Mutations in a minibinder against an LprI-like domain

The target, a lysozyme inhibitor LprI-like N-terminal domain-containing protein from Synechococcales: MLICRDAELTALDGELRAAFRRLQNDASFTEAQREALVEDQRRWVESMDQCWRAQERMRDCVKRSQRRRLQHLQTWEAVSPVKP

The starting binder, 70 residues long: SDPLDELVDYLDDEALESGEYITEEEAKEVIMYLFYFQRTIDGGDPKKSAEYLRKLLKVIRRVLRRKARG

This is the structural model for those sequences.
Amino acid sequence: MLICRDAELTALDGELRAAFRRLQNDASFTEAQREALVEDQRRWVESMDQCWRAQERMRDCVKRSQRRRLQHLQTWEAVSPVKP
Amino acid sequence: SDPLDELVDYLDDEALESGEYITEEEAKEVIMYLFYFQRTIDGGDPKKSAEYLRKLLKVIRRVLRRKARG
Repeated sequence: MLICRDAELTALDGELRAAFRRLQNDASFTEAQREALVEDQRRWVESMDQCWRAQERMRDCVKRSQRRRLQHLQTWEAVSPVKP
Repeated sequence: SDPLDELVDYLDDEALESGEYITEEEAKEVIMYLFYFQRTIDGGDPKKSAEYLRKLLKVIRRVLRRKARG
């Protein structure tokens, strides 16, 4: 499925949704870890405001941010909130 | 499988089948409103999610009206 016929955006969107839900539903998380995950997600969503305002390169801004976010979520346990 | 994914795919397919009728600015709006619609559902803010869905549908209706005229 293609978001405005952009295969990369579509793939990243699906992978990000799956990665976040996998973490959100992880029963091994403490309440503090779950709160940190949700707060970090909120900060990332807010940071996307800069991309929506990037008129000429908005698609590139979004893709770059989503690629970085996906890697961050996939390695979340390695960068857990207890890390300095 | 996810009803929200199916809705998003349907809306995207409708807009992109009308590809010559959607402007790049409208395509950017669709990308933005879809992003916030889905993420505010994940974050548990149904009022904001409904607002983004309304904005998304307004763009899609505009494109479909243009397609019907052309």

The site is mostly helical. The target's Trp44, Val45, Met48 and Trp52 offer a hydrophobic surface, while its Asp13, Arg17, Arg21, Arg42 and loop residue Arg5 supply charges. Every structure and binding outcome here is computed, and none comes from measurement. Each round mutates the incumbent, the best design so far.

1. What happens with histidine in place of the binder's Lys28, threonine in place of Phe35 and valine in place of Tyr36? Predicted affinity is far lower, and no reliable complex emerges. The original aromatics on helix 2 cover the target's Val45 and Trp52, so smaller residues may leave that surface bare, though no mutation is isolated.

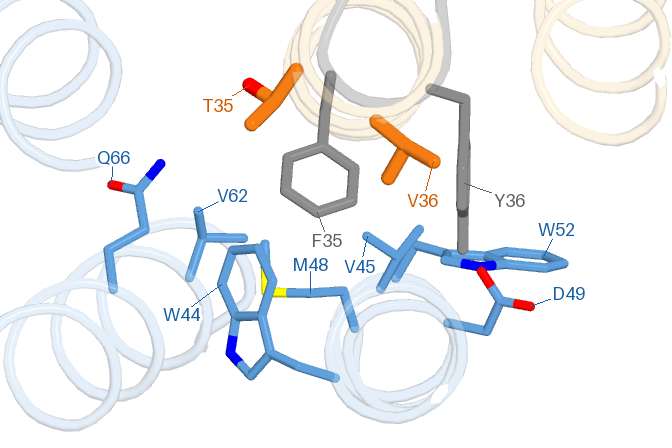
Threonine and valine in place of Phe35 and Tyr36, with old side chains gray, new ones orange and target residues, including Trp44 and Trp52, blue. Each close-up shows one of several predicted models, with close polar atoms joined by dashes; the description keeps to bonds found in a majority of the models.

2. What about leucine in place of the binder's Met32? This is a large predicted loss. Methionine rests against the target's Trp52, whereas the variant cannot be placed with confidence. Leucine's branching may fit poorly beside the ring.

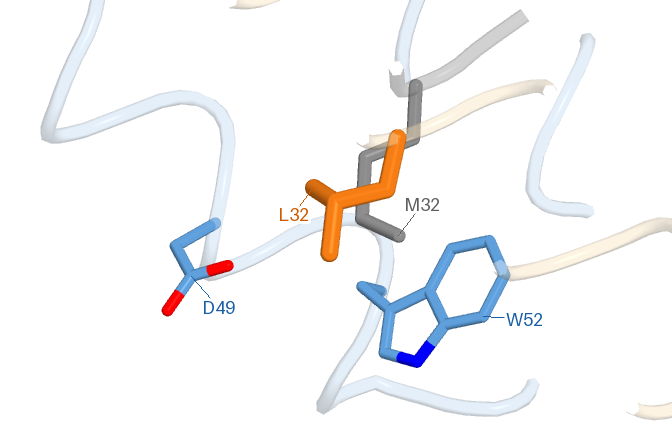
Leucine in place of Met32, with target Asp49 and Trp52.

3. How does histidine in place of the binder's Arg39 fare? Computed binding goes up sharply, making this the incumbent. Arginine forms a salt bridge with the target's Asp13 but sits near its positive Arg17. Histidine hydrogen-bonds to that aspartate and nestles against the target's Arg17, Trp44 and Val45, probably easing repulsion while improving the fit.

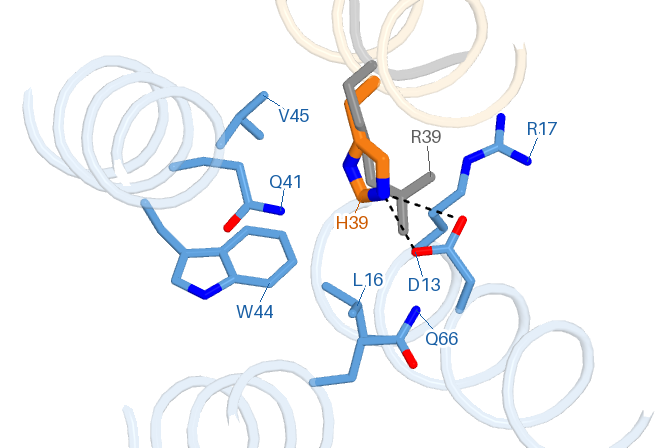
Histidine in place of Arg39, with target Asp13, Arg17, Trp44 and Val45.

4. What follows from isoleucine in place of the binder's Leu16, valine in place of Met32 and isoleucine in place of Phe35? Together they are predicted to weaken binding greatly, leaving no dependable pose. The original residues reach the target's Arg5 and hydrophobic surface, which these beta-branched replacements may fit less well.

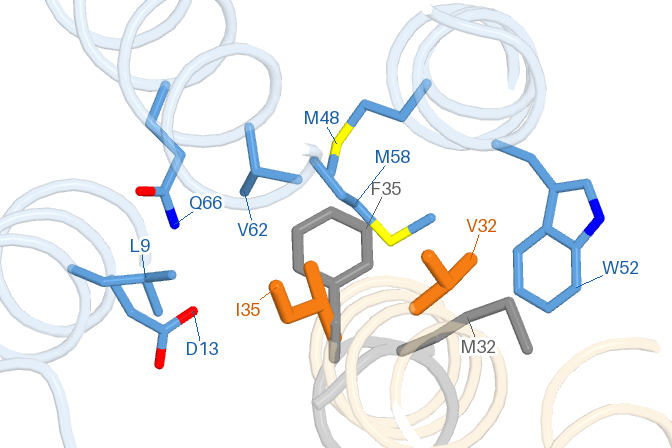
Isoleucine and valine in place of Phe35 and Met32, with target Met48 and Trp52.

5. What does valine in place of the binder's Asp12 do? It brings a predicted gain and is carried forward. This helix 1 aspartate has no steady partner, and valine only grazes the target's Arg5. The benefit may be indirect, since the binder's neighbouring Asp13 gains a salt bridge to that arginine.

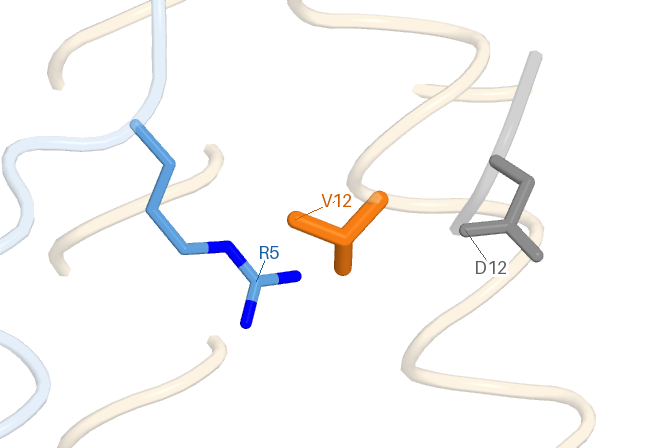
Valine in place of Asp12 near target Arg5, with the old binder laid onto the new pose.

6. And lysine in place of the binder's Asp42? Computed binding goes down steeply. Aspartate pairs with the target's Arg17 and Arg21 and touches its Phe20, while lysine finds no lasting contact. The arginines presumably repel the reversed charge.

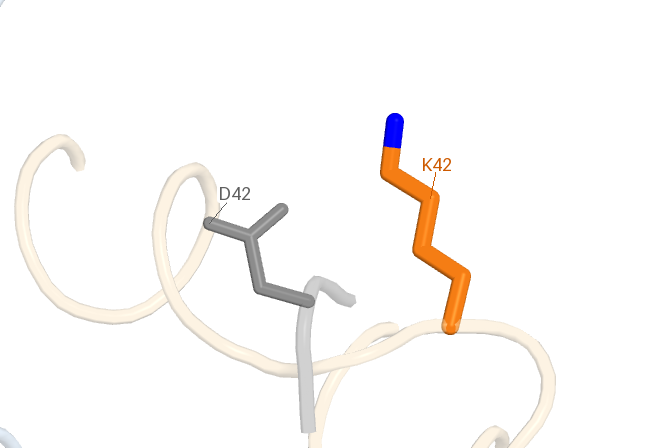
Lysine in place of Asp42, with the old binder laid onto the new pose.

7. How does aspartate in place of the binder's His39 compare? Predicted affinity is much lower, with no trustworthy pose. Histidine hydrogen-bonds to the target's Asp13, which another carboxylate would probably repel, and its ring offers packing that aspartate is unlikely to match.

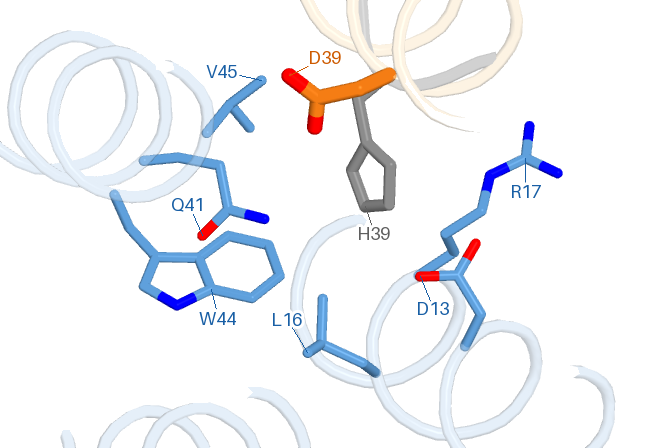
Aspartate in place of His39, laid onto the earlier pose, with target Asp13, Arg17 and Trp44.

8. What comes of isoleucine in place of the binder's Gly43? Computed binding is about the same, so the incumbent stays. A backbone hydrogen bond to the target's Arg42 gives way to packing against its Gln41 and Arg42, apparently an even trade.

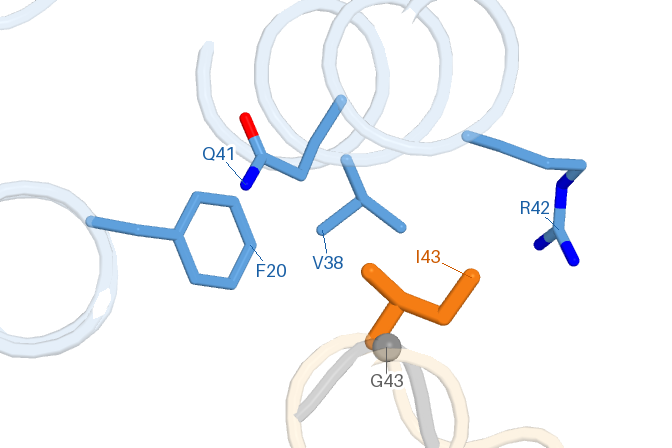
Isoleucine in place of Gly43, with target Gln41 and Arg42.

9. What if the binder has proline in place of Asp13, valine in place of Ala27 and glycine in place of Phe35? The predicted loss is large, and the pose is uncertain. The original residues meet the target's Arg5, Ile3 and hydrophobic surface, respectively. Besides removing a charge and a ring, proline and glycine may destabilize the helices.

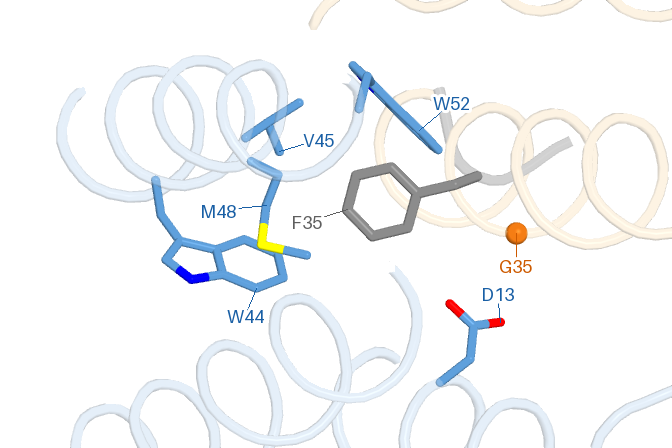
Glycine in place of Phe35, with target Trp44, Met48 and Trp52.

10. How about histidine in place of the binder's Met32, tyrosine in place of Phe35 and glycine in place of Asp42? Computed binding falls far, without a credible complex. The set alters residues lying against the target's Trp52 and removes the acid paired with its Arg17 and Arg21, and either change could contribute.

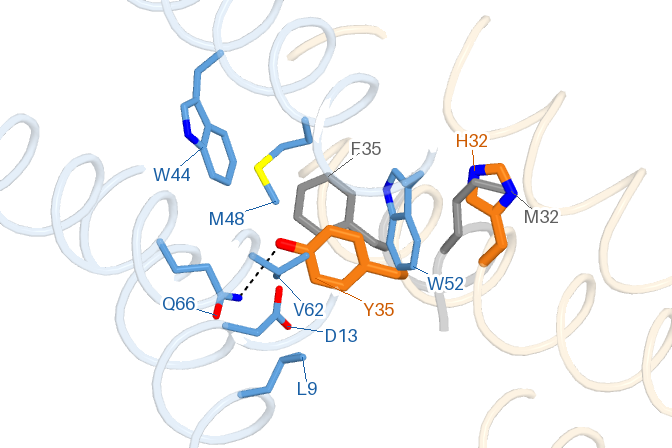
Tyrosine and histidine in place of Phe35 and Met32, with target Trp44, Met48 and Trp52.

11. What changes with asparagine in place of the binder's Asp13? Predicted affinity holds level, and aspartate stays. The salt bridge to the target's Arg5 becomes a hydrogen bond, suggesting that a neutral polar partner suffices here.

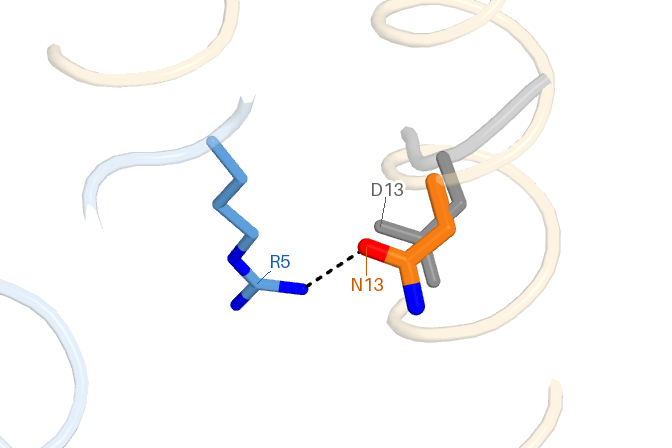
Asparagine in place of the binder's Asp13, with target Arg5.

12. Does leucine in place of the binder's Lys28 matter? It is predicted to weaken binding. Leucine keeps contact with the target's Met58 and adds its Arg59, but the binder's Ile31 loses touch with the target's Trp52, which may outweigh the addition.

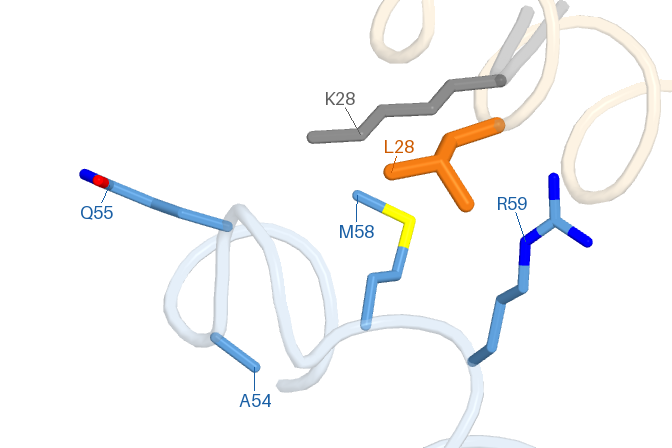
Leucine in place of Lys28, with target Met58 and Arg59.

13. What about serine in place of the binder's Met32? Computed binding is essentially unchanged, and methionine stays. Both touch the target's Trp52, so a long side chain seems unnecessary. The contacts do not explain why serine is tolerated when leucine is not.

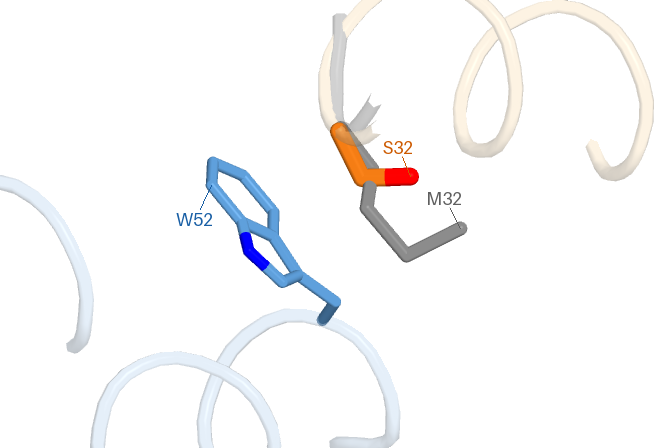
Serine in place of Met32, with target Trp52.

14. How does the binder fare with histidine in place of Asp9, tryptophan in place of Glu24 and glutamate in place of Leu34? Predicted affinity is far lower, and its placement is unresolved. Asp9 had a salt bridge to the target's Arg5, Leu34 brushed that arginine, and Glu24 lay against the target's Ile3. Altered charge and bulk along this loop may be responsible.

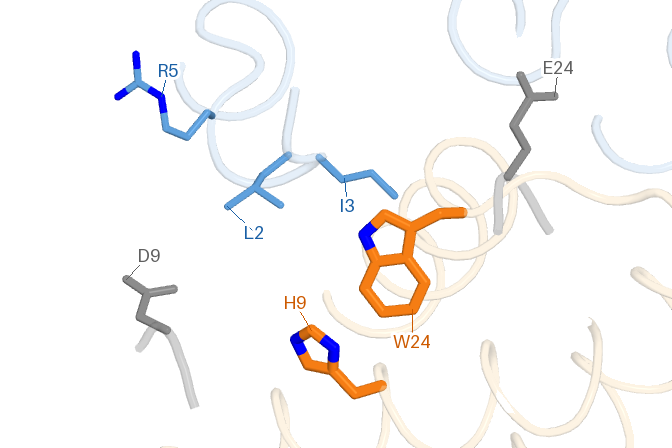
Tryptophan and histidine in place of Glu24 and Asp9, with target Leu2, Ile3 and Arg5.

15. What results from glutamate in place of the binder's Asp9, lysine in place of Met32 and glutamine in place of His39? A large predicted loss follows. Glutamate and lysine keep the old partners, and glutamine hydrogen-bonds to the target's Asp13 and Gln41. However, histidine's packing against the target's Leu16, Arg17 and Val45 disappears, and extra hydrogen bonds may not compensate.

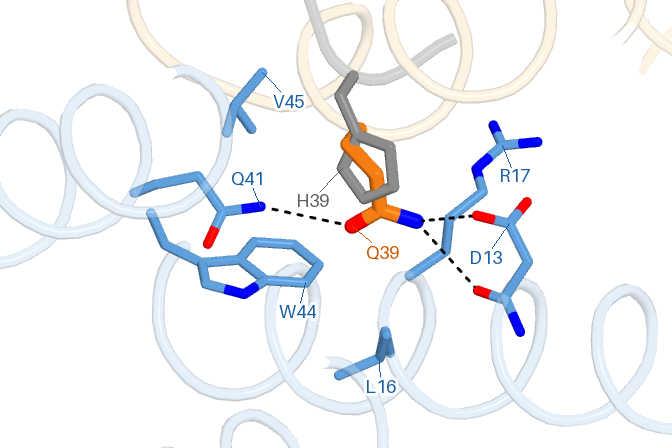
Glutamine in place of His39, with target Asp13, Gln41 and Trp44.

16. What happens with tyrosine in place of the binder's Thr40, lysine in place of Ile41 and isoleucine in place of Gly43? Predicted affinity is higher, and all three join the incumbent. Positions 40 and 41 previously lacked steady contacts. Tyrosine now meets the target's Val45, lysine sits near its like-charged Arg17, and isoleucine lies against its Gln41 and Arg42. The binder's Asp45 also gains a salt bridge to that Arg42. Since isoleucine alone made little difference, the gain probably involves the other mutations.

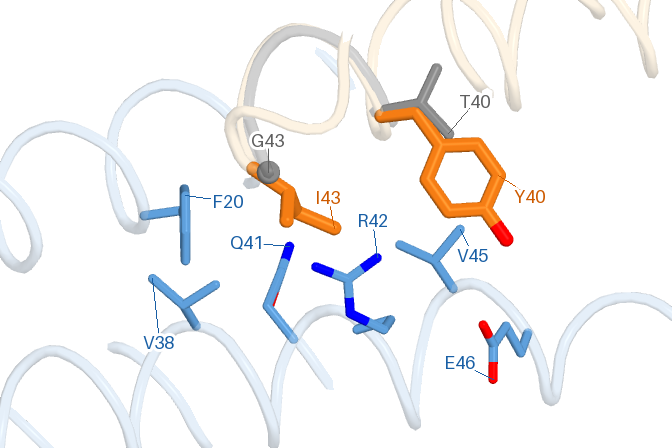
Isoleucine and tyrosine in place of Gly43 and Thr40, with target Gln41, Arg42 and Val45.

17. And valine in place of the binder's Ile43? Computed binding hardly moves, so isoleucine stays. Valine keeps the same packing partners and adds a backbone hydrogen bond to the target's Arg42. The binder's Asp45 loses its salt bridge while its Lys41 escapes the target's Arg17, changes that may cancel.

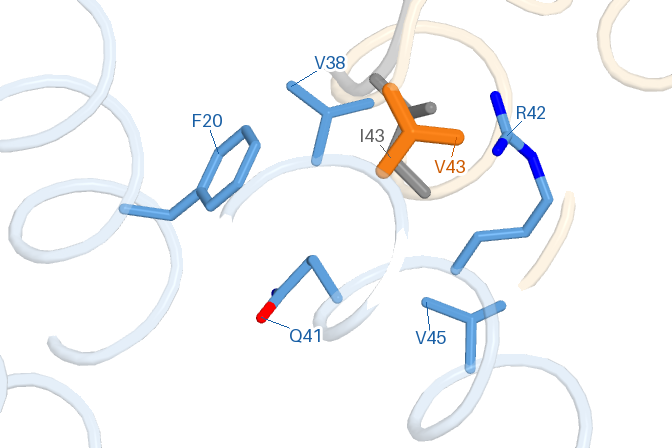
Valine in place of Ile43, with target Gln41 and Arg42.

18. What comes of arginine in place of the binder's Lys28, tyrosine in place of Phe35 and glycine in place of Asp42? Computed binding goes down, and the pose shifts. Arginine moves its packing to the target's Gln55, and tyrosine hydrogen-bonds to the target's Asp13 and Gln66 but leaves its Trp44. Salt bridges from the binder's Asp42 and Asp9 vanish, plausibly costing more than the new contacts return.

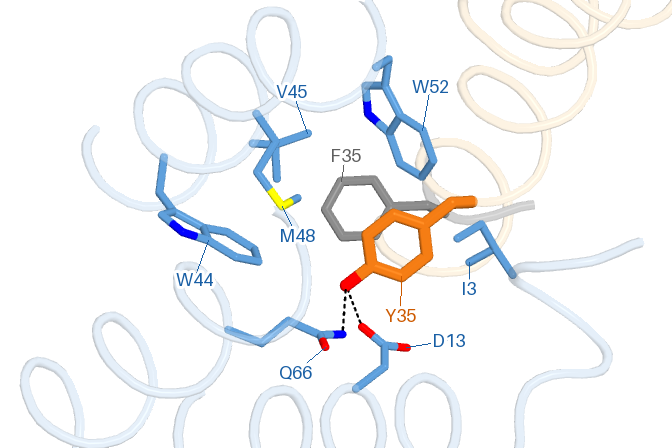
Tyrosine in place of Phe35, with target Asp13, Trp44, Trp52 and Gln66.

The best design overall comes from round 16. It carries Val12, His39, Tyr40, Lys41 and Ile43, and its predicted affinity is far above the starting binder's.

Its sequence: SDPLDELVDYLVDEALESGEYITEEEAKEVIMYLFYFQHYKDIGDPKKSAEYLRKLLKVIRRVLRRKARG

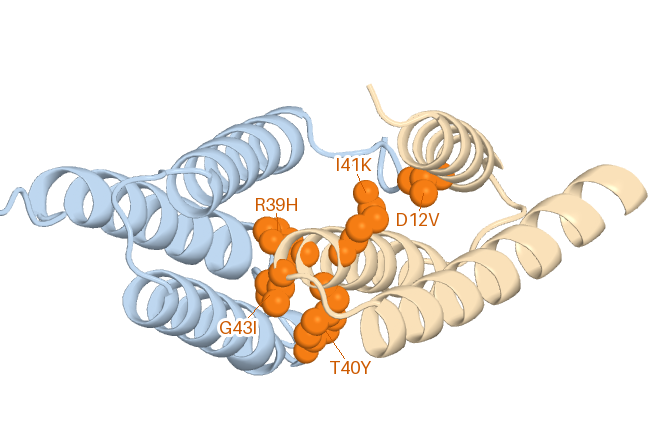
The final complex, with the target pale blue, the binder pale orange and side chains that differ from the start as orange spheres.

What does this target want from a binder? The predictions favor a helix that lays aromatic side chains, the binder's Phe35 and Tyr36, across the target's Trp44, Val45, Met48 and Trp52. Every variant replacing either shows a predicted loss, though always alongside other mutations. Single mutations give firmer support for histidine at binder position 39, beside the target's Asp13 and Arg17, for aspartate over lysine at 42, facing its Arg17 and Arg21, and for lysine over leucine at 28.

Around that core, the predictions favor valine at binder position 12, acidic or polar partners for the target's Arg5, and the binder's Tyr40, Lys41 and Ile43 as a set. They tolerate serine at 32 and glycine or valine at 43 in the settings tried. They argue against leucine at 32, arginine or aspartate at 39, and a positive charge at 42.